User: What surface does this minibinder cover on RutF, a flavin reductase family NADH-FMN oxidoreductase from Streptomycetaceae?

Target: MSTQLRAALGTFATGICVVTTFAERDGRRAHDALTVRSFASVSLDPPLVSLALPRDGEFLDRLLAAGVWAVSILDVAGDDLAEAFTADRGTRATVLATCATTPGPRTGALVLDAPGWLECALHDRHDLGDHTVVIGQVLATGGRPRRPPLVSLDGALRALTES

Starting binder: GAYEQFLYNLHIILRVILRHMEPGELDEIAEAVADWLHAIGQSTAAPAQAIIETFDPEVRAKGQRLLPALRRRLRELAQ

Backbone model:
């Protein structure tokens, strides 16, 4: 991949979210979380959202096998969680196990303390180069009063400043 | 190398967990960190202690409270 493409994409400020799902083994759930900036609304009716997830990681396989996930949209209080959930699987699992989370009422996927969250069921998928775009139908939403949003810009996490 | 990656991951785990740790969570957190250390073949809290000393005072104080429980759990896992 071109370093020039990555640099150009970095100028596009985005929100940051944590996507959560789980694998089931012997009747037990192993939860996982991944930091994602590729979240987008697709449709309001029906309510659809999208994510582009790397194909070379086990997170995508877990998400597709579970068929459900949650999205927690971070504010500035979550900046260190955003960093932690970019790390390797063992590190992500260890941090997730100690986070304040609630199983989503529709999916069981863990919802983090965040100003906005959604629960999704798999609607469609498209393999596109080194990523898979998953389309989720929104099953539930929620949140809390928000603080300044957490933003990704130029490869760095930033808070929006008030003027 | 592998040891540098271990230290990097331990640094992330400690910084994030300690910043969010409440007093009633100390034993649960010590168990999680000790279990992670044990799973990757680490048996002492010395690397964690060294990293904790580099943190800002508030996070460092939380880390200092964590260390006895972390050491105790690591001893339990060694048995």
């Amino acid at each position: 991949m071109s370093t020039q493409l990555r640099a150009a994409l970095g100028t596009f400020a985005t929100g940051i979210c944590v996507v959560t799902t789980f694998a089931e083994r012997d009747g037990r759930r192993a939860h996982d979380a991944l930091t994602v900036r590729s979240f987008a609304s697709v449709s309001l009716d029906p309510p659809l959202v999208s994510l582009a997830l790397p194909r070379d990681g086990e997170f995508l396989d877990r998400l597709l096998a579970a068929g459900v996930w949650a999205v927690s949209i971070l504010d500035v209080a979550g900046d260190d969680l955003a960093e932690a959930f970019t790390a390797d699987r063992g590190t992500r699992a260890t941090v997730l196990a100690t986070c304040a989370t609630t199983p989503g009422p529709r999916t069981g996927a863990l919802v983090l303390d965040a100003p906005g969250w959604l629960e999704c069921a798999l609607h469609d998928r498209h393999d596109l180069g080194d990523h898979t775009v998953v389309i989720g139908q929104v099953l539930a939403t929620g949140g809390r009063p928000r603080r300044p949003p957490l933003v990704s810009l130029d490869g760095a996490l930033r808070a929006l400043t008030e003027s | 190398g592998a040891y540098e990656q271990f230290l990097y991951n331990l640094h992330i785990i400690l910084r994030v967990i300690l910043r969010h740790m409440e007093p009633g969570e100390l034993d649960e957190i010590a168990e999680a960190v000790a279990d992670w250390l044990h799973a990757i073949g680490q048996s002492t809290a010395a690397p964690a202690q060294a990293i904790i000393e580099t943190f800002d005072p508030e996070v460092r104080a939380k880390g200092q409270r964590l260390l006895p429980a972390l050491r105790r759990r690591l001893r339990e896992l060694a048995q």

Expert: It covers a mostly helical patch with an acidic side (D80, E83, D88) and a threonine-rich side (T91, T94, T98). Binder helix 1 spans both, while helix 2 rests against the threonines. All structures and outcomes here are computed predictions, not experimental findings.

User: With that design as the template, how does G1S/R15Q do?

Expert: It ranks far worse and cannot be placed reliably on the target. Binder G1 has no lasting contact, whereas R15 forms a salt bridge with target E83. Losing that charge is a plausible cause, though the substitutions are not tested separately.

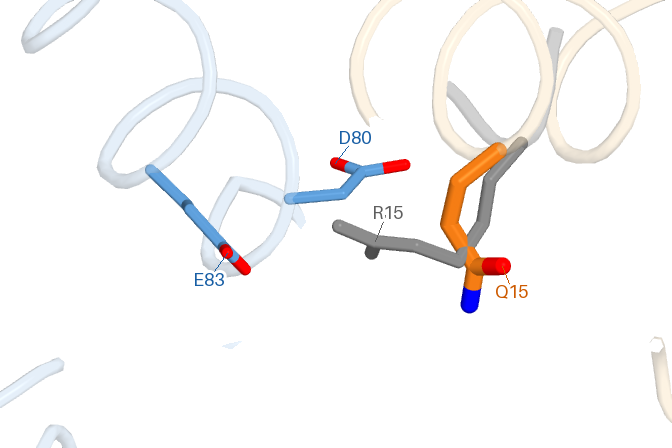
Binder R15Q near target D80 and E83, with the old side chain gray, the new one orange and target residues blue. In every panel, a dashed line is a polar contact in that particular model; the discussion ignores those that don't recur across predictions.

User: What about H20R?

Expert: This variant ranks far better and becomes the template. On helix 1, histidine hydrogen-bonds to target D80. Arginine makes a salt bridge there, hydrogen-bonds to the backbone of target A77 and lies against L81. Its reach and positive charge appear to suit this acidic edge.

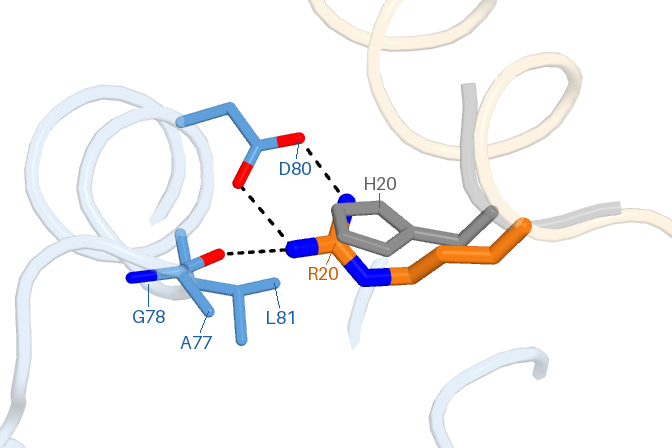
Binder H20R with target A77, D80 and L81.

User: And adding N9H?

Expert: It scores far below the template. Binder N9, on helix 1, hydrogen-bonds to target D88, while histidine merely touches that residue. The lost bond probably matters more than the contact gained between binder I29 and target T98.

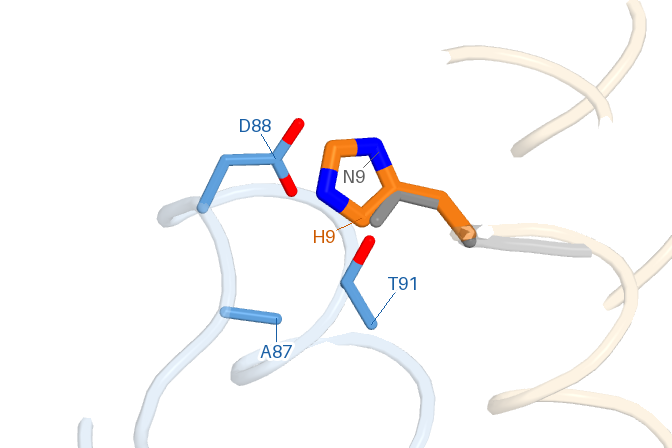
Binder N9H beside target A87, D88 and T91.

User: How does I13V/R15K compare?

Expert: It is predicted to bind far more weakly. On helix 1, the shorter valine keeps isoleucine's contact with target T91 but loses T94. Lysine preserves the salt bridge to target E83, although its charged tip offers fewer hydrogen-bonding options than arginine's. Either substitution could be responsible.

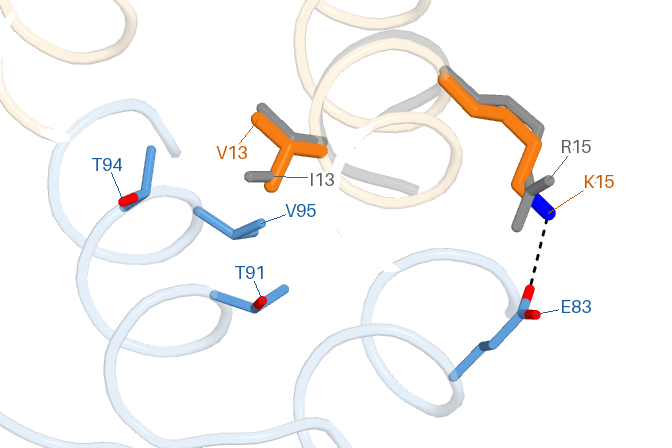
Binder I13V/R15K with target E83, T91 and T94.

User: What does R19E do?

Expert: The variant ranks far worse. Binder R19, on helix 1, forms salt bridges with target D79 and D80. Glutamate puts a negative charge beside D80 instead, likely turning attraction into repulsion.

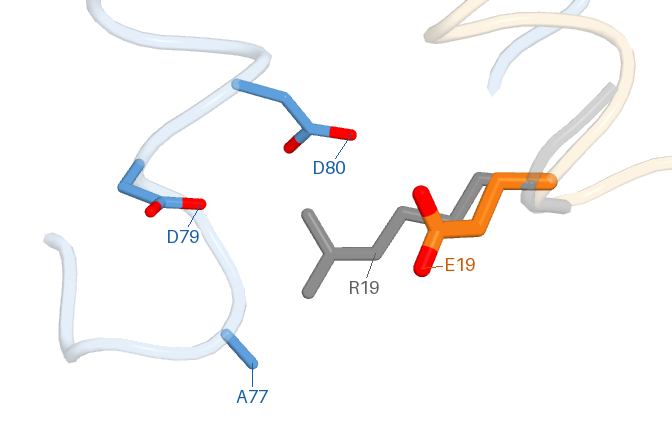
Binder R19E near target D79 and D80.

User: And I12L/E28R?

Expert: This pair ranks better, so both join H20R in the template. On helix 1, leucine touches target E83 and A84 as isoleucine does. On helix 2, glutamate only grazes target A97, whereas arginine hydrogen-bonds to its backbone, and binder I29 gains contact with target T98. The helix 2 changes may explain the gain, but neither substitution is isolated.

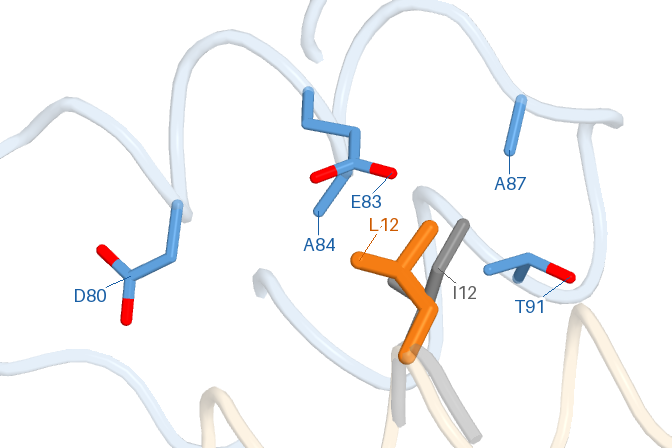
Binder I12L beside target E83 and A84.

User: What happens with R20E?

Expert: Predicted binding is far weaker. Arginine's contacts with target A77, D80 and L81 disappear, and glutamate finds no stable partner, plausibly because D80 repels it. Binder R15 picks up a salt bridge to target D80, apparently without making up the loss.

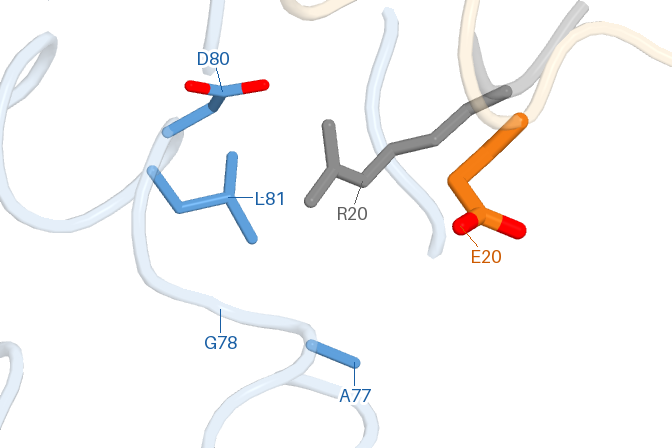
Binder R20E with target A77, D80 and L81.

User: What about a neutral residue there, R20Q?

Expert: It scores below the template. Glutamine trades arginine's contacts for one with target C99. Binder R15 again pairs with target D80, while binder R19 loses target D79. This suggests that avoiding a negative charge is not enough here.

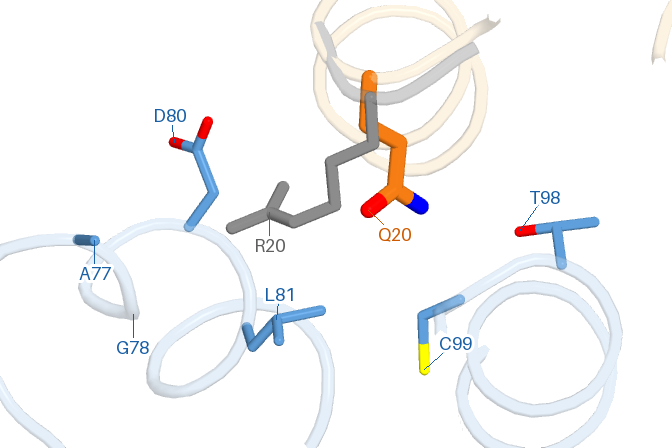
Binder R20Q near target D80, L81 and C99.

User: And R20N?

Expert: That ranks far worse than the template. Asparagine holds no consistent target contact, and binder R15 and R19 shift as they do with glutamine. Being shorter, it may be unable to reach even target C99.

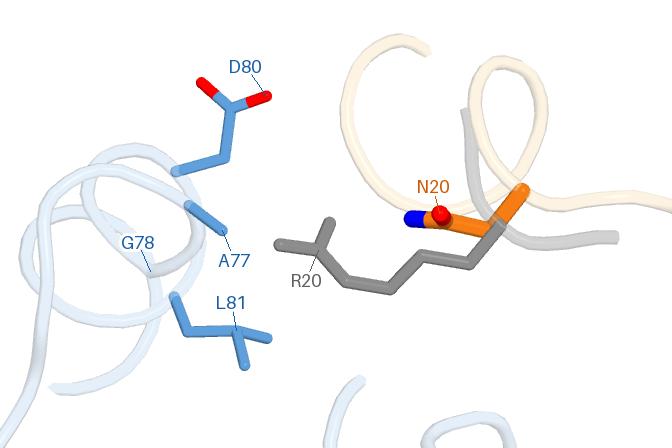
Binder R20N beside target A77, D80 and L81.

User: How does N9T/V16W fare?

Expert: It falls far below the template, with no dependable bound arrangement. In the template, binder N9 hydrogen-bonds to target D88, and binder V16, also on helix 1, sits against target D80. Threonine might lose the bond and tryptophan might crowd the interface, but there are no reliable contacts to check either idea.

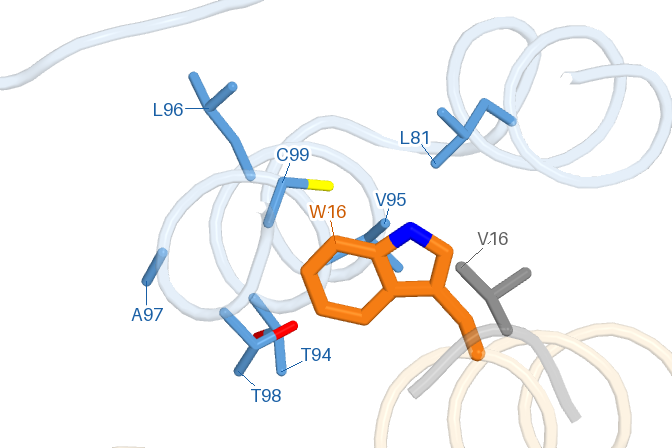
Binder V16W, laid onto the template's pose, near target L81, V95 and C99.

User: What about V16Y alone?

Expert: It ranks far worse. Tyrosine keeps valine's contact with target D80 and also reaches L81, V95 and C99. However, binder L12, R20 and I29 lose their respective contacts with target A84, L81 and T98. The large ring seems to gain its own contacts at its neighbors' expense.

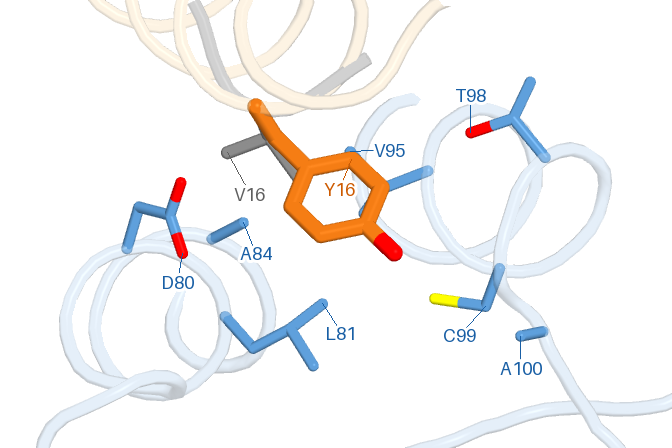
Binder V16Y among target D80, L81, V95 and C99.

User: And I13Y?

Expert: This variant scores far below the template, and its placement is uncertain. Binder I13 nestles against target T91 and T94, where an aromatic ring may simply not fit.

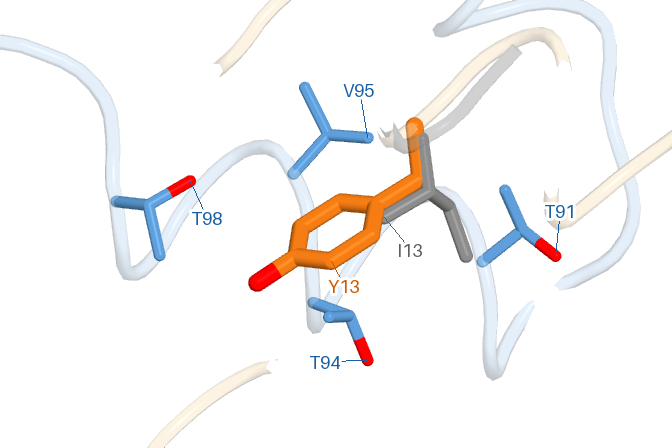
Binder I13Y with target T91, T94 and V95.

User: What comes of N9T/A32S?

Expert: It is predicted to bind much more weakly. Threonine touches target T91 but lacks asparagine's hydrogen bond to D88. On helix 2, alanine skims target T94 and T98, and serine skims only T94. Binder I29 and W36 also lose target T98 and G90, respectively. The missing bond echoes N9H, though A32S may contribute.

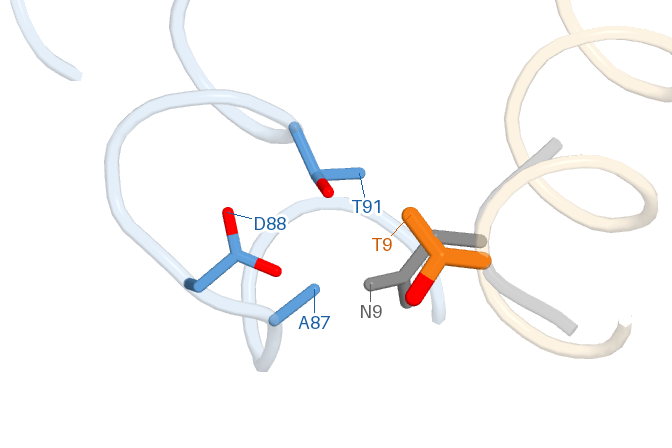
Binder N9T near target D88 and T91.

User: How about R19K/R20M?

Expert: It ranks worse. Lysine keeps the salt bridge to target D80 but not D79. Methionine lies against target L81 and C99, without arginine's polar bonds to A77 and D80. Although binder R15 gains a bridge to target D80, the pair seems to replace the arginines only partly.

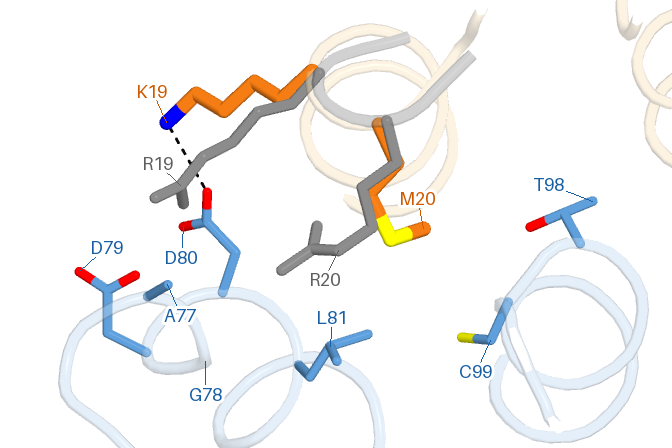
Binder R19K/R20M with target D79, D80, L81 and C99.

User: What does R15P do?

Expert: It scores far below the template. Proline loses the salt bridge to target E83 and makes no lasting contact. Binder Y8 also loses its hydrogen bond to target E83, and binder L12 and R19 lose target A84 and D79, respectively. Proline cannot donate a backbone hydrogen bond, so a distorted helix 1 could explain these wider losses.

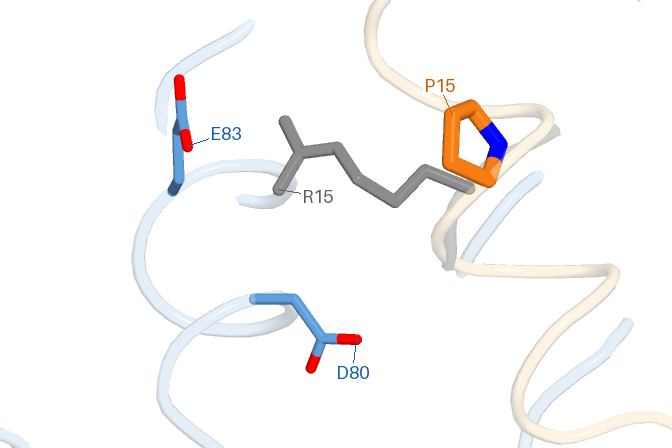
Binder R15P beside target D80 and E83.

User: And I17A?

Expert: It is predicted to bind far more tightly and becomes the template. Alanine, on helix 1, touches target T98 as isoleucine does. Binder N9 now meets and hydrogen-bonds to target T91, and binder I13 reaches target V95, while binder W36 loses target G90. The smaller side chain may let the helix settle closer.

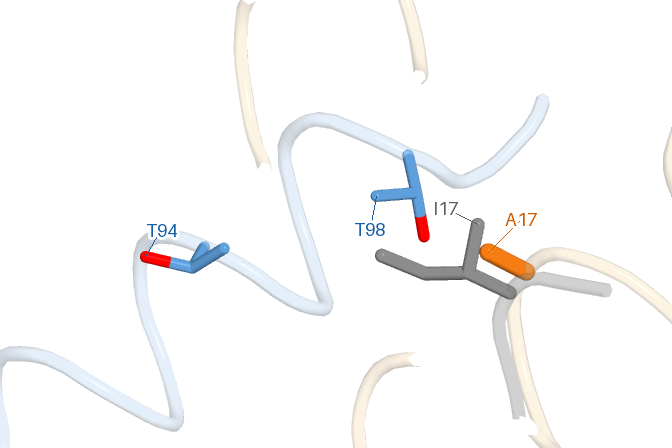
Binder I17A near target T94 and T98.

User: Which design ranks best overall?

Expert: The one carrying I12L/I17A/H20R/E28R ranks far above the start, with a confidently predicted interface.

Its sequence: GAYEQFLYNLHLILRVALRRMEPGELDRIAEAVADWLHAIGQSTAAPAQAIIETFDPEVRAKGQRLLPALRRRLRELAQ

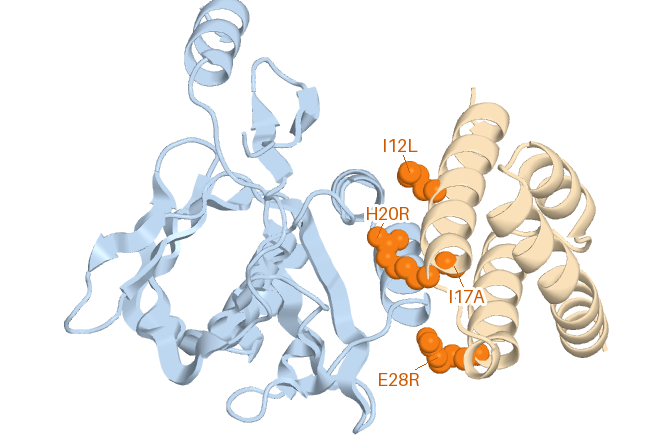
The whole final complex, with the target pale blue, the binder pale orange and side chains that differ from the start as orange spheres.

User: What does this target want from a binder?

Expert: The predictions favor arginines along helix 1 facing the acidic side: binder R15 to target E83, binder R19 to target D79 and D80, and binder R20 to target D80 and the A77 backbone. They also favor asparagine at binder position 9, hydrogen-bonding to target D88 and T91. Binder Y8 adds a hydrogen bond to target E83.

Between these polar anchors, they favor modest nonpolar side chains on the binder: L12, I13, V16 and a small A17. On helix 2, binder R28 reaches the backbone of target A97, though its benefit is seen only together with L12. Binder I29 and W36 cover target T98 and T94, with no alternatives compared.

On the binder, the predictions disfavor negative charge at 19 or 20, neutral replacements for R20, aromatic bulk at 13 or 16, proline at 15, and giving up the hydrogen bond from position 9 to target D88.